# A nanobody against a Eubacteriales molecular chaperone

A tyrosine on a helix is the landmark of this site, its ring lying near small residues, a phenylalanine and several acidic side chains. The target is a molecular chaperone from Eubacteriales, possibly one domain of it, and the binder is a nanobody.

Target sequence: MEDRVTLQKETMQELLSYSDNLIPALQTLIEELRHNVQEDTPDFLNEVITGINWEIEVYNQCVDLINEKTSYIDKKAMITAVKNLGFSLTSGNQEMVADCLEGDFLPFLNKLALACKMVLE

Starting nanobody: QVQLQESGGGLVQPGGSLRLSCAASGRTFSLYAMGWFRQAPGKGREFVASISGNGDSTDYTDSVKGRFTISRDNAKNTMYLQMNNLKPEDTATYYCARGWPGVISRRMQLYGHWGQGTQVTVSS

Structure prediction before any mutation:
Amino acid sequence: MEDRVTLQKETMQELLSYSDNLIPALQTLIEELRHNVQEDTPDFLNEVITGINWEIEVYNQCVDLINEKTSYIDKKAMITAVKNLGFSLTSGNQEMVADCLEGDFLPFLNKLALACKMVLE
Amino acid sequence: QVQLQESGGGLVQPGGSLRLSCAASGRTFSLYAMGWFRQAPGKGREFVASISGNGDSTDYTDSVKGRFTISRDNAKNTMYLQMNNLKPEDTATYYCARGWPGVISRRMQLYGHWGQGTQVTVSS
Repeated sequence: MEDRVTLQKETMQELLSYSDNLIPALQTLIEELRHNVQEDTPDFLNEVITGINWEIEVYNQCVDLINEKTSYIDKKAMITAVKNLGFSLTSGNQEMVADCLEGDFLPFLNKLALACKMVLE
Repeated sequence: QVQLQESGGGLVQPGGSLRLSCAASGRTFSLYAMGWFRQAPGKGREFVASISGNGDSTDYTDSVKGRFTISRDNAKNTMYLQMNNLKPEDTATYYCARGWPGVISRRMQLYGHWGQGTQVTVSS
């Protein structure tokens, strides 16, 4: 049990370190999808989604500690957001993808980072 | 905090070779993709090469493909860049960078930790 909590906290610390880069990258991606699509924007989108998926996995591994400290993360809303993102990606509608990323996932990443900070304090 | 330290830069003639090393601290090295970027005087930092955590996937910018080889030795926490047939346009400060688990990318924003850089100068 103590080893599991130590590992969970170490993983949350890694998440905070990379959230400092993922959150601005997501903002850049949203802007590109809406106003300035580039040759590599599709690859960038997939790379950012991979980072988001990794942060969701961290949340799932650490949900017991996080829920002890805060209700910032609504798991039902997160599952719905993942389904909506999947639909938007298959639609071919880049504006719909950007709306989902900005409306659902940007707040999620910020809330998860805050929740992890609260657990680690 | 992970620390990255490049070494192996220097002055070399056109057509020559250099091998850069990037030593990383910590026990999680094999989980993370790694990359090499470079910055010529007066220019922005640009992607050179990337490698996945287990080494199975690599990517190269077009101008170095066939001349540069990225590799890693996870037992030694070290990434390498073998640079062959060097050209004057390869002159730059070379930086190693650590990405995220499961992600290789040409985008600097997806690399969270950076070394101090090592100078490579190719001139006659």

All structures and outcomes here are computed, not measured. Numbering runs sequentially along each chain, without an antibody scheme. Mutations are always in the binder, within its CDR3 loop unless noted. Each design is built on and compared with the current lead, initially the starting nanobody.

## Ser105Lys/Gly112His

Q: Ser105 hydrogen-bonds to target Glu47, and Gly112 grazes target Tyr18 and Asn21. Does this pair strengthen or weaken the complex?

A: It weakens it greatly, the prediction says, leaving no reliable pose. Lysine complements glutamate in charge but may be too long here.

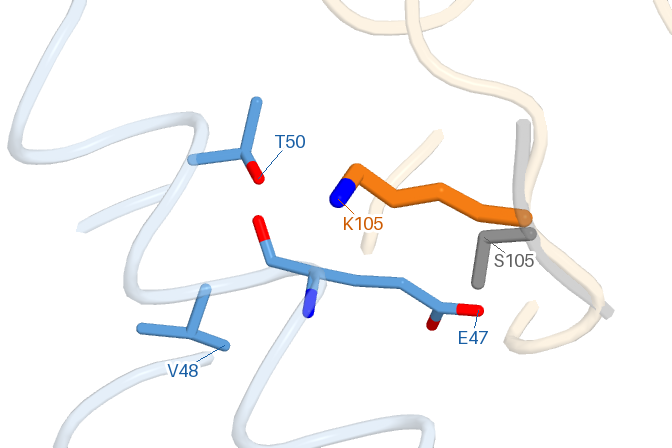
Ser105Lys overlaid on the lead's pose near target Glu47, with the old side chain gray, the new orange and target residues blue. These views use one predicted model apiece and draw its polar contacts as dashes; the text counts only contacts that most of the models share.

## Ile104Leu/Ser105Thr

Q: Ile104 brushes target Glu47, Ser105's hydrogen-bond partner. What is your best estimate for these mutations?

A: Far weaker binding, by this estimate, with no settled placement. Both changes are conservative, and the contacts don't explain the loss.

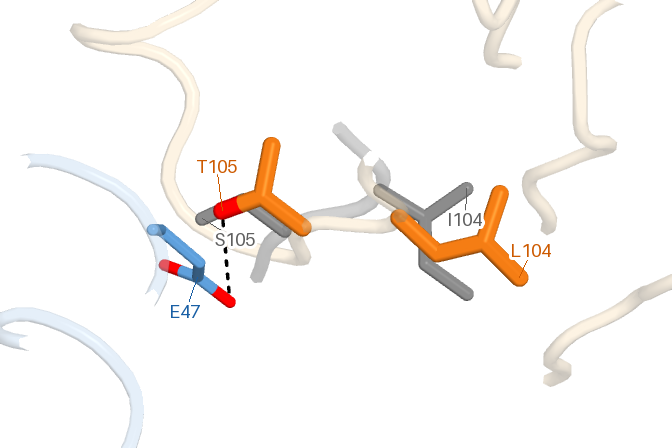
Ile104Leu/Ser105Thr beside target Glu47.

## Pro101Tyr/Gly112Asn

Q: Pro101 rests against target Trp54, while Gly112 skims target Tyr18 and Asn21. Do these mutations raise binding?

A: They don't; predicted binding falls sharply and the pose is uncertain. Replacing proline and glycine together may reshape the loop.

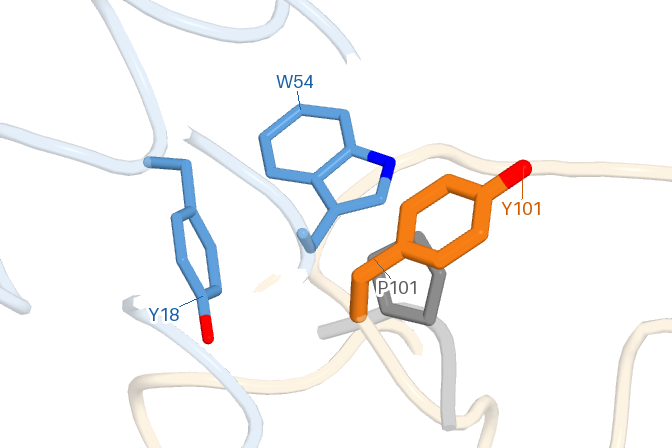
Pro101Tyr with target Tyr18 and Trp54.

## Thr28Asp/Pro101Val/Gly112Arg

Q: Binder Thr28, in CDR1, grazes target Glu14; Pro101 meets target Trp54, and Gly112 skims target Asn21 and Tyr18. Does this trio bind better?

A: No, it is predicted to bind far worse, without a dependable pose. Aspartate might repel Glu14, though any of the three could be responsible.

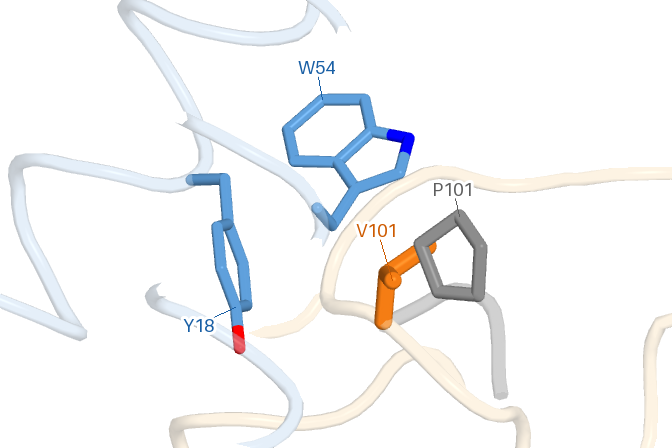
Pro101Val with target Tyr18 and Trp54.

## Tyr32Val/Arg107Met

Q: Tyr32, in CDR1, hydrogen-bonds to target Glu14 and leans on target Tyr18. Arg107 forms salt bridges with target Glu32 and Asp40 and lies against Phe44. Could this pair tighten the hold?

A: No, the modelled hold is much looser and the placement unclear. Methionine cannot form salt bridges, a plausible cost alongside losing Tyr32's ring.

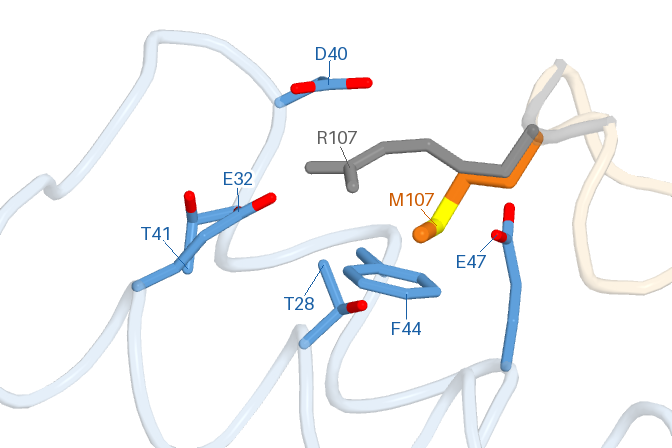
Arg107Met overlaid on the lead's pose near target Glu32, Asp40 and Phe44.

## Gly99Asp/Arg107Met/Tyr111Val

Q: Gly99's backbone hydrogen-bonds to target Tyr18, Arg107 pairs with target Glu32 and Asp40, and Tyr111 brushes target Asn21. Is this change neutral?

A: No, it is computed to be very detrimental, with no trustworthy pose. Removing a positive charge and adding a negative one probably suits this acidic surface poorly.

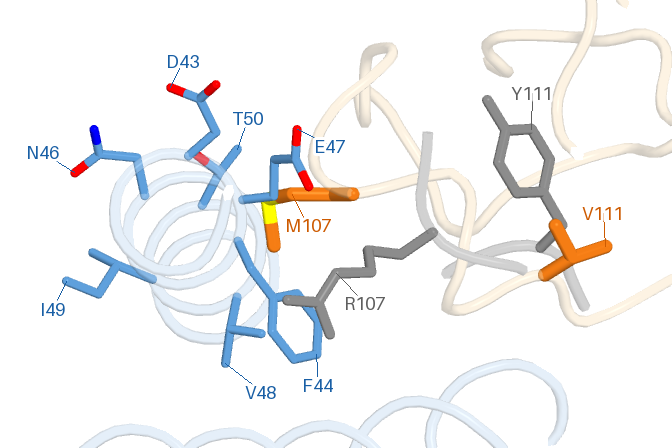
Arg107Met/Tyr111Val overlaid on the lead's pose near target Asp43, Phe44 and Glu47.

## Gly99Ile/Ile104Pro/Ser105Tyr

Q: Gly99 bonds to target Tyr18; Ile104 grazes target Glu47, and Ser105 bonds to it. Does this trio strengthen or weaken the complex?

A: It weakens the modelled complex severely, and no clear pose emerges. Two bulkier residues and a rigid proline may distort the loop.

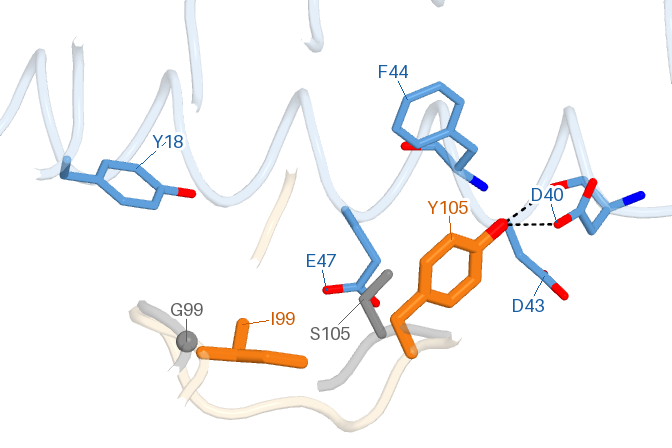
Gly99Ile/Ser105Tyr with target Tyr18, Phe44 and Glu47.

## Ser105Arg/Gly112Pro

Q: Ser105 bonds to target Glu47, and Gly112 lies lightly against target Tyr18 and Asn21. What is your estimate here?

A: Much weaker, by this estimate, with placement unresolved. Every Ser105 replacement so far is larger, suggesting limited room, but none comes alone.

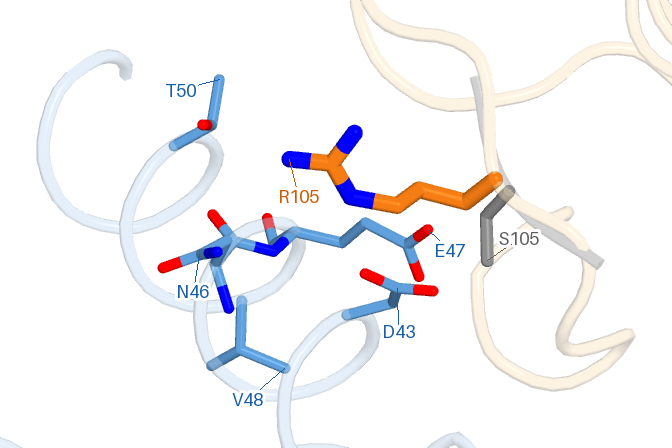
Ser105Arg overlaid on the lead's pose near target Asp43 and Glu47.

## Pro101Glu/Leu110Gln

Q: Pro101 touches target Trp54, and Leu110 nestles against target Phe44 and Glu47. Say whether this pair raises binding.

A: It doesn't; expected binding drops steeply, with no convincing pose. Polar side chains likely sit badly at these hydrophobic contacts.

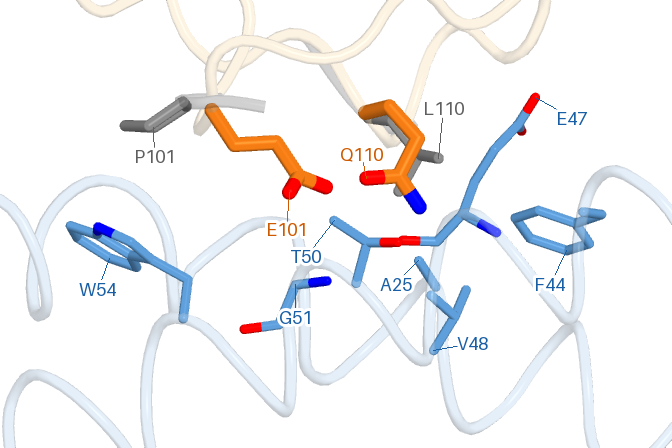
Pro101Glu/Leu110Gln overlaid on the lead's pose near target Phe44, Glu47 and Trp54.

## Arg98Met/Arg106Asn

Q: Arg98 forms a salt bridge with target Glu14 and both bonds to and leans on target Tyr18. Arg106 grazes target Glu47. Does this design bind better?

A: No, far worse in the prediction, which cannot place it reliably. Losing two positive charges may reduce attraction to the acidic target.

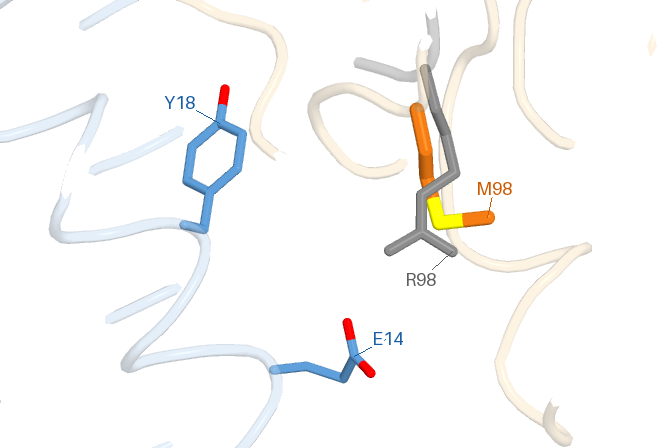
Arg98Met with target Glu14 and Tyr18.

## Tyr32Phe/Trp100Ile

Q: Tyr32 bonds to target Glu14 and leans on Tyr18; Trp100 covers target Tyr18, Leu22 and Gly51. Could this pair give a tighter hold?

A: Yes, a tighter predicted hold, and both mutations enter the new lead. Phe32, lacking the hydroxyl, simply rests against Glu14, and Ile100 keeps only Tyr18. Binder Thr28 gains a hydrogen bond to Glu14, and Pro101 reaches Tyr18. The smaller residue at 100 may let the loop settle better, though neither mutation is isolated.

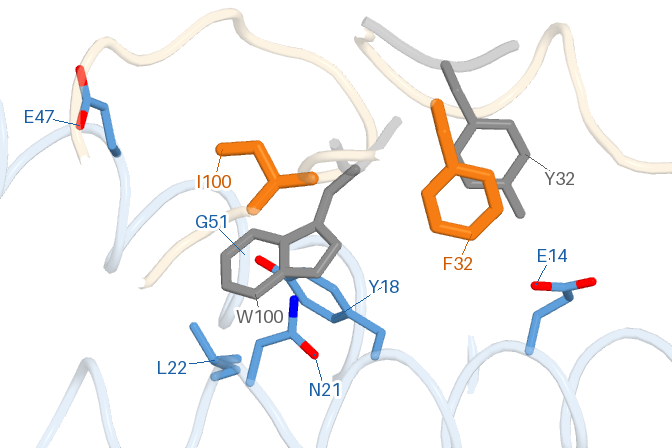
Tyr32Phe/Trp100Ile with target Glu14, Tyr18, Leu22 and Gly51.

## Ile100Phe/Val103Phe/Gly112Asp

Q: Ile100 touches target Tyr18, Val103 sits against target Glu47 and Thr50, and Gly112 brushes target Asn21. Is this trio neutral?

A: No, it is predicted to be highly detrimental, and the pose becomes doubtful. Crowding at 103 or a new charge at 112 could be responsible.

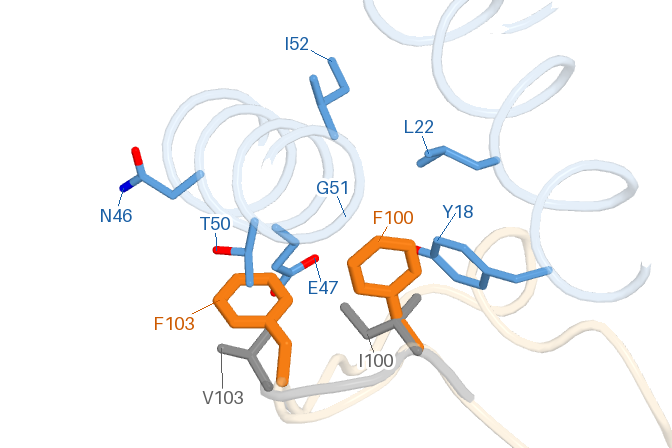
Ile100Phe/Val103Phe overlaid on the lead's pose near target Tyr18, Glu47 and Thr50.

## Arg27Asn/Leu110Tyr/Gly112Ser

Q: Arg27, in CDR1, forms a salt bridge with target Glu10. Leu110 meets target Phe44 and Glu47, and Gly112 grazes target Asn21. Does this design strengthen or weaken the complex?

A: It weakens it greatly in the model, with no firm placement. Tyrosine may overfill leucine's space, and Gly112 may tolerate no side chain.

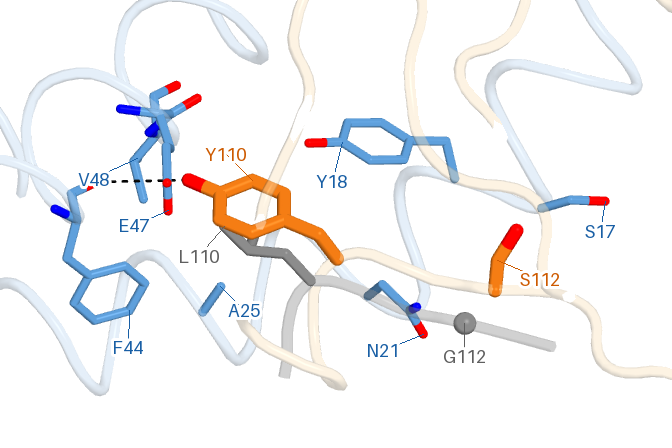
Leu110Tyr/Gly112Ser with target Asn21, Phe44 and Glu47.

## Phe32His/Gln109Tyr

Q: Phe32 rests on target Glu14. Gln109 lies against target Ala25 and Thr28, hydrogen-bonding to the latter. What is your best estimate?

A: Far weaker, by this estimate, without a credible pose. A stiff ring probably cannot reproduce glutamine's fit against the helix.

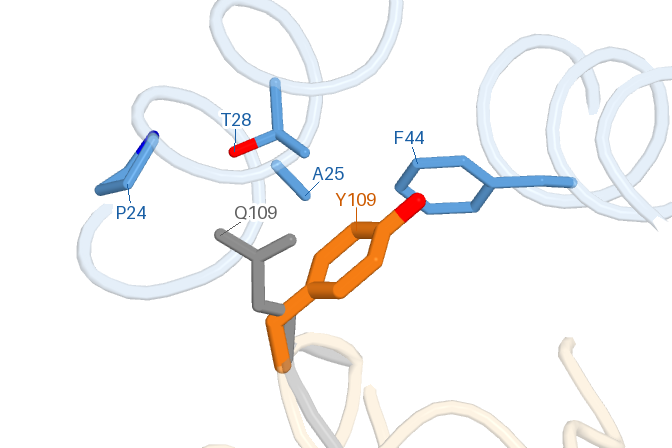
Gln109Tyr overlaid on the lead's pose near target Pro24, Ala25 and Thr28.

## Gly53Trp/Ile100Leu/Gln109Met

Q: Gly53, in CDR2, has no steady target contact. Ile100 touches target Tyr18, and Gln109 bonds to target Thr28. Do these mutations raise binding?

A: They don't; computed binding plunges and the pose is indeterminate. Methionine lacks glutamine's hydrogen-bonding amide, and tryptophan might disturb CDR2.

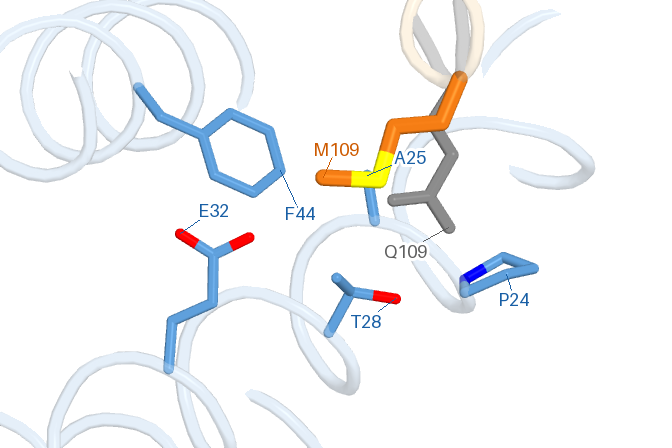
Gln109Met overlaid on the lead's pose near target Pro24, Ala25 and Thr28.

## Phe32Val/Pro101Thr/Leu110Phe

Q: Phe32 meets target Glu14, Pro101 meets target Tyr18 and Trp54, and Leu110 meets target Phe44 and Glu47. Does this trio bind better?

A: No, it is expected to bind much worse, with no stable placement. Glutamine, tyrosine and phenylalanine at 110 all accompany large losses, suggesting leucine's shape matters.

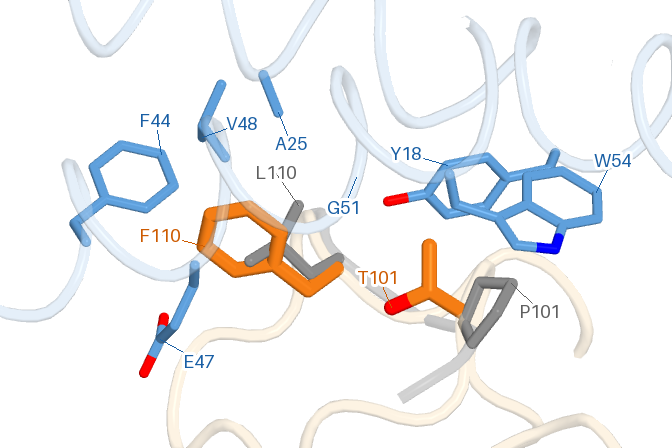
Pro101Thr/Leu110Phe overlaid on the lead's pose near target Tyr18, Phe44 and Trp54.

## Phe32Tyr/Ile100Phe

Q: Phe32 leans on target Glu14, and Ile100 on target Tyr18. Could this pair tighten the hold?

A: No, the predicted hold stays similar, and the lead stands. Tyr32 regains its bond to Glu14, and Phe100 touches target Tyr18, Gly51 and Trp54. However, binder Thr28 loses its bond to Glu14, Pro101 leaves Tyr18, and Gln109 stops packing against target Thr28. Gains and losses seem to cancel, and Ile100Phe alone probably doesn't explain the collapse of Ile100Phe/Val103Phe/Gly112Asp.

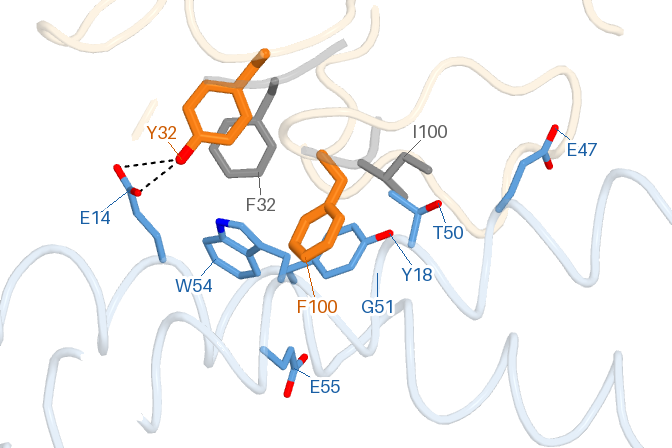
Phe32Tyr/Ile100Phe with target Glu14, Tyr18, Gly51 and Trp54.

## Arg27Gly/Leu31Asn/Pro101Phe

Q: Arg27 pairs with target Glu10, and Leu31, also in CDR1, touches target Trp54. Pro101 meets target Tyr18 and Trp54. Is this change neutral?

A: No, it is predicted to be strongly beneficial, and all three mutations enter the lead. Phe101 spans target Tyr18, Glu47, Thr50 and Gly51, while Ile100 adds target Asn21. Gly27 and Asn31 make no steady contact, and binder Thr28, Phe32 and Arg98 all release Glu14.

The ring plausibly fills space left open by Gly51's lack of a side chain, though the CDR1 mutations may contribute. The earlier Pro101Tyr differs by a hydroxyl and comes with Trp100 and Gly112Asn, any of which could explain the contrast.

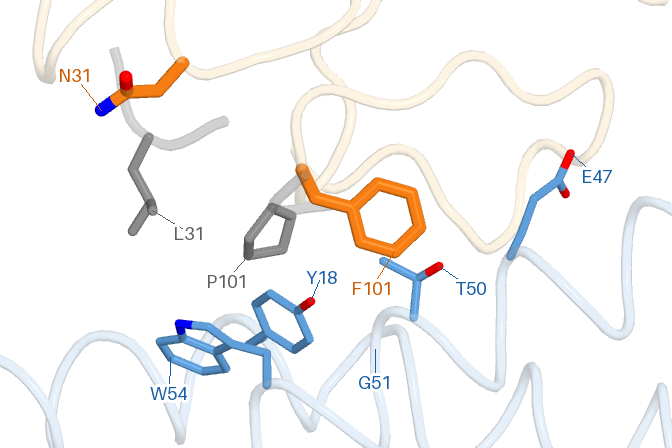
Leu31Asn/Pro101Phe with target Tyr18, Glu47, Thr50, Gly51 and Trp54.

## What this target wants

The best design overall carries Arg27Gly/Leu31Asn/Tyr32Phe/Trp100Ile/Pro101Phe. It has a confidently modelled interface and far better predicted binding than the start.

Final nanobody: QVQLQESGGGLVQPGGSLRLSCAASGGTFSNFAMGWFRQAPGKGREFVASISGNGDSTDYTDSVKGRFTISRDNAKNTMYLQMNNLKPEDTATYYCARGIFGVISRRMQLYGHWGQGTQVTVSS

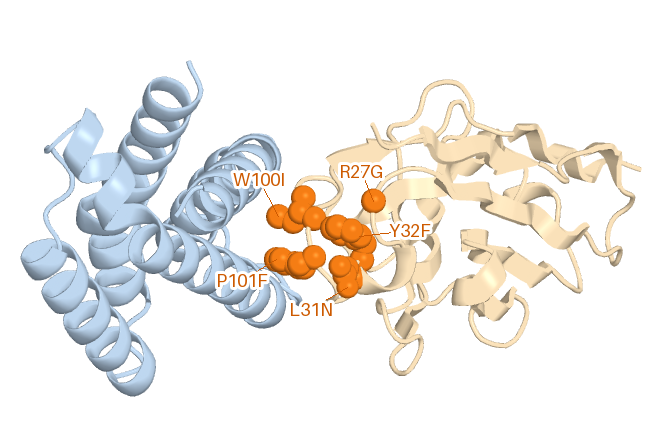
The final complex, target pale blue and binder pale orange, with side chains that differ from the start as orange spheres.

The predictions favor an interface carried by CDR3. Around target Tyr18 they favor hydrophobic side chains: isoleucine at 100 and phenylalanine at 101, which reaches across to target Gly51. Leu110 supplies a medium-sized aliphatic contact with target Phe44 and Glu47.

Polar contacts complete the fit. Small Ser105 bonds to target Glu47, and positively charged Arg107 pairs with target Glu32 and Asp40. Gln109 bonds to target Thr28 and the backbone of target Pro24, while the backbones of Gln109 and Tyr111 bond to target Asn21. The salt bridges to target Glu10 and Glu14 appear dispensable in this final arrangement.

The predictions disfavor designs that enlarge Ser105, remove Arg107's charge, or replace Gly99, Gln109, Leu110 or Gly112. Each such mutation comes with others, so these cautions are inferences about individual positions.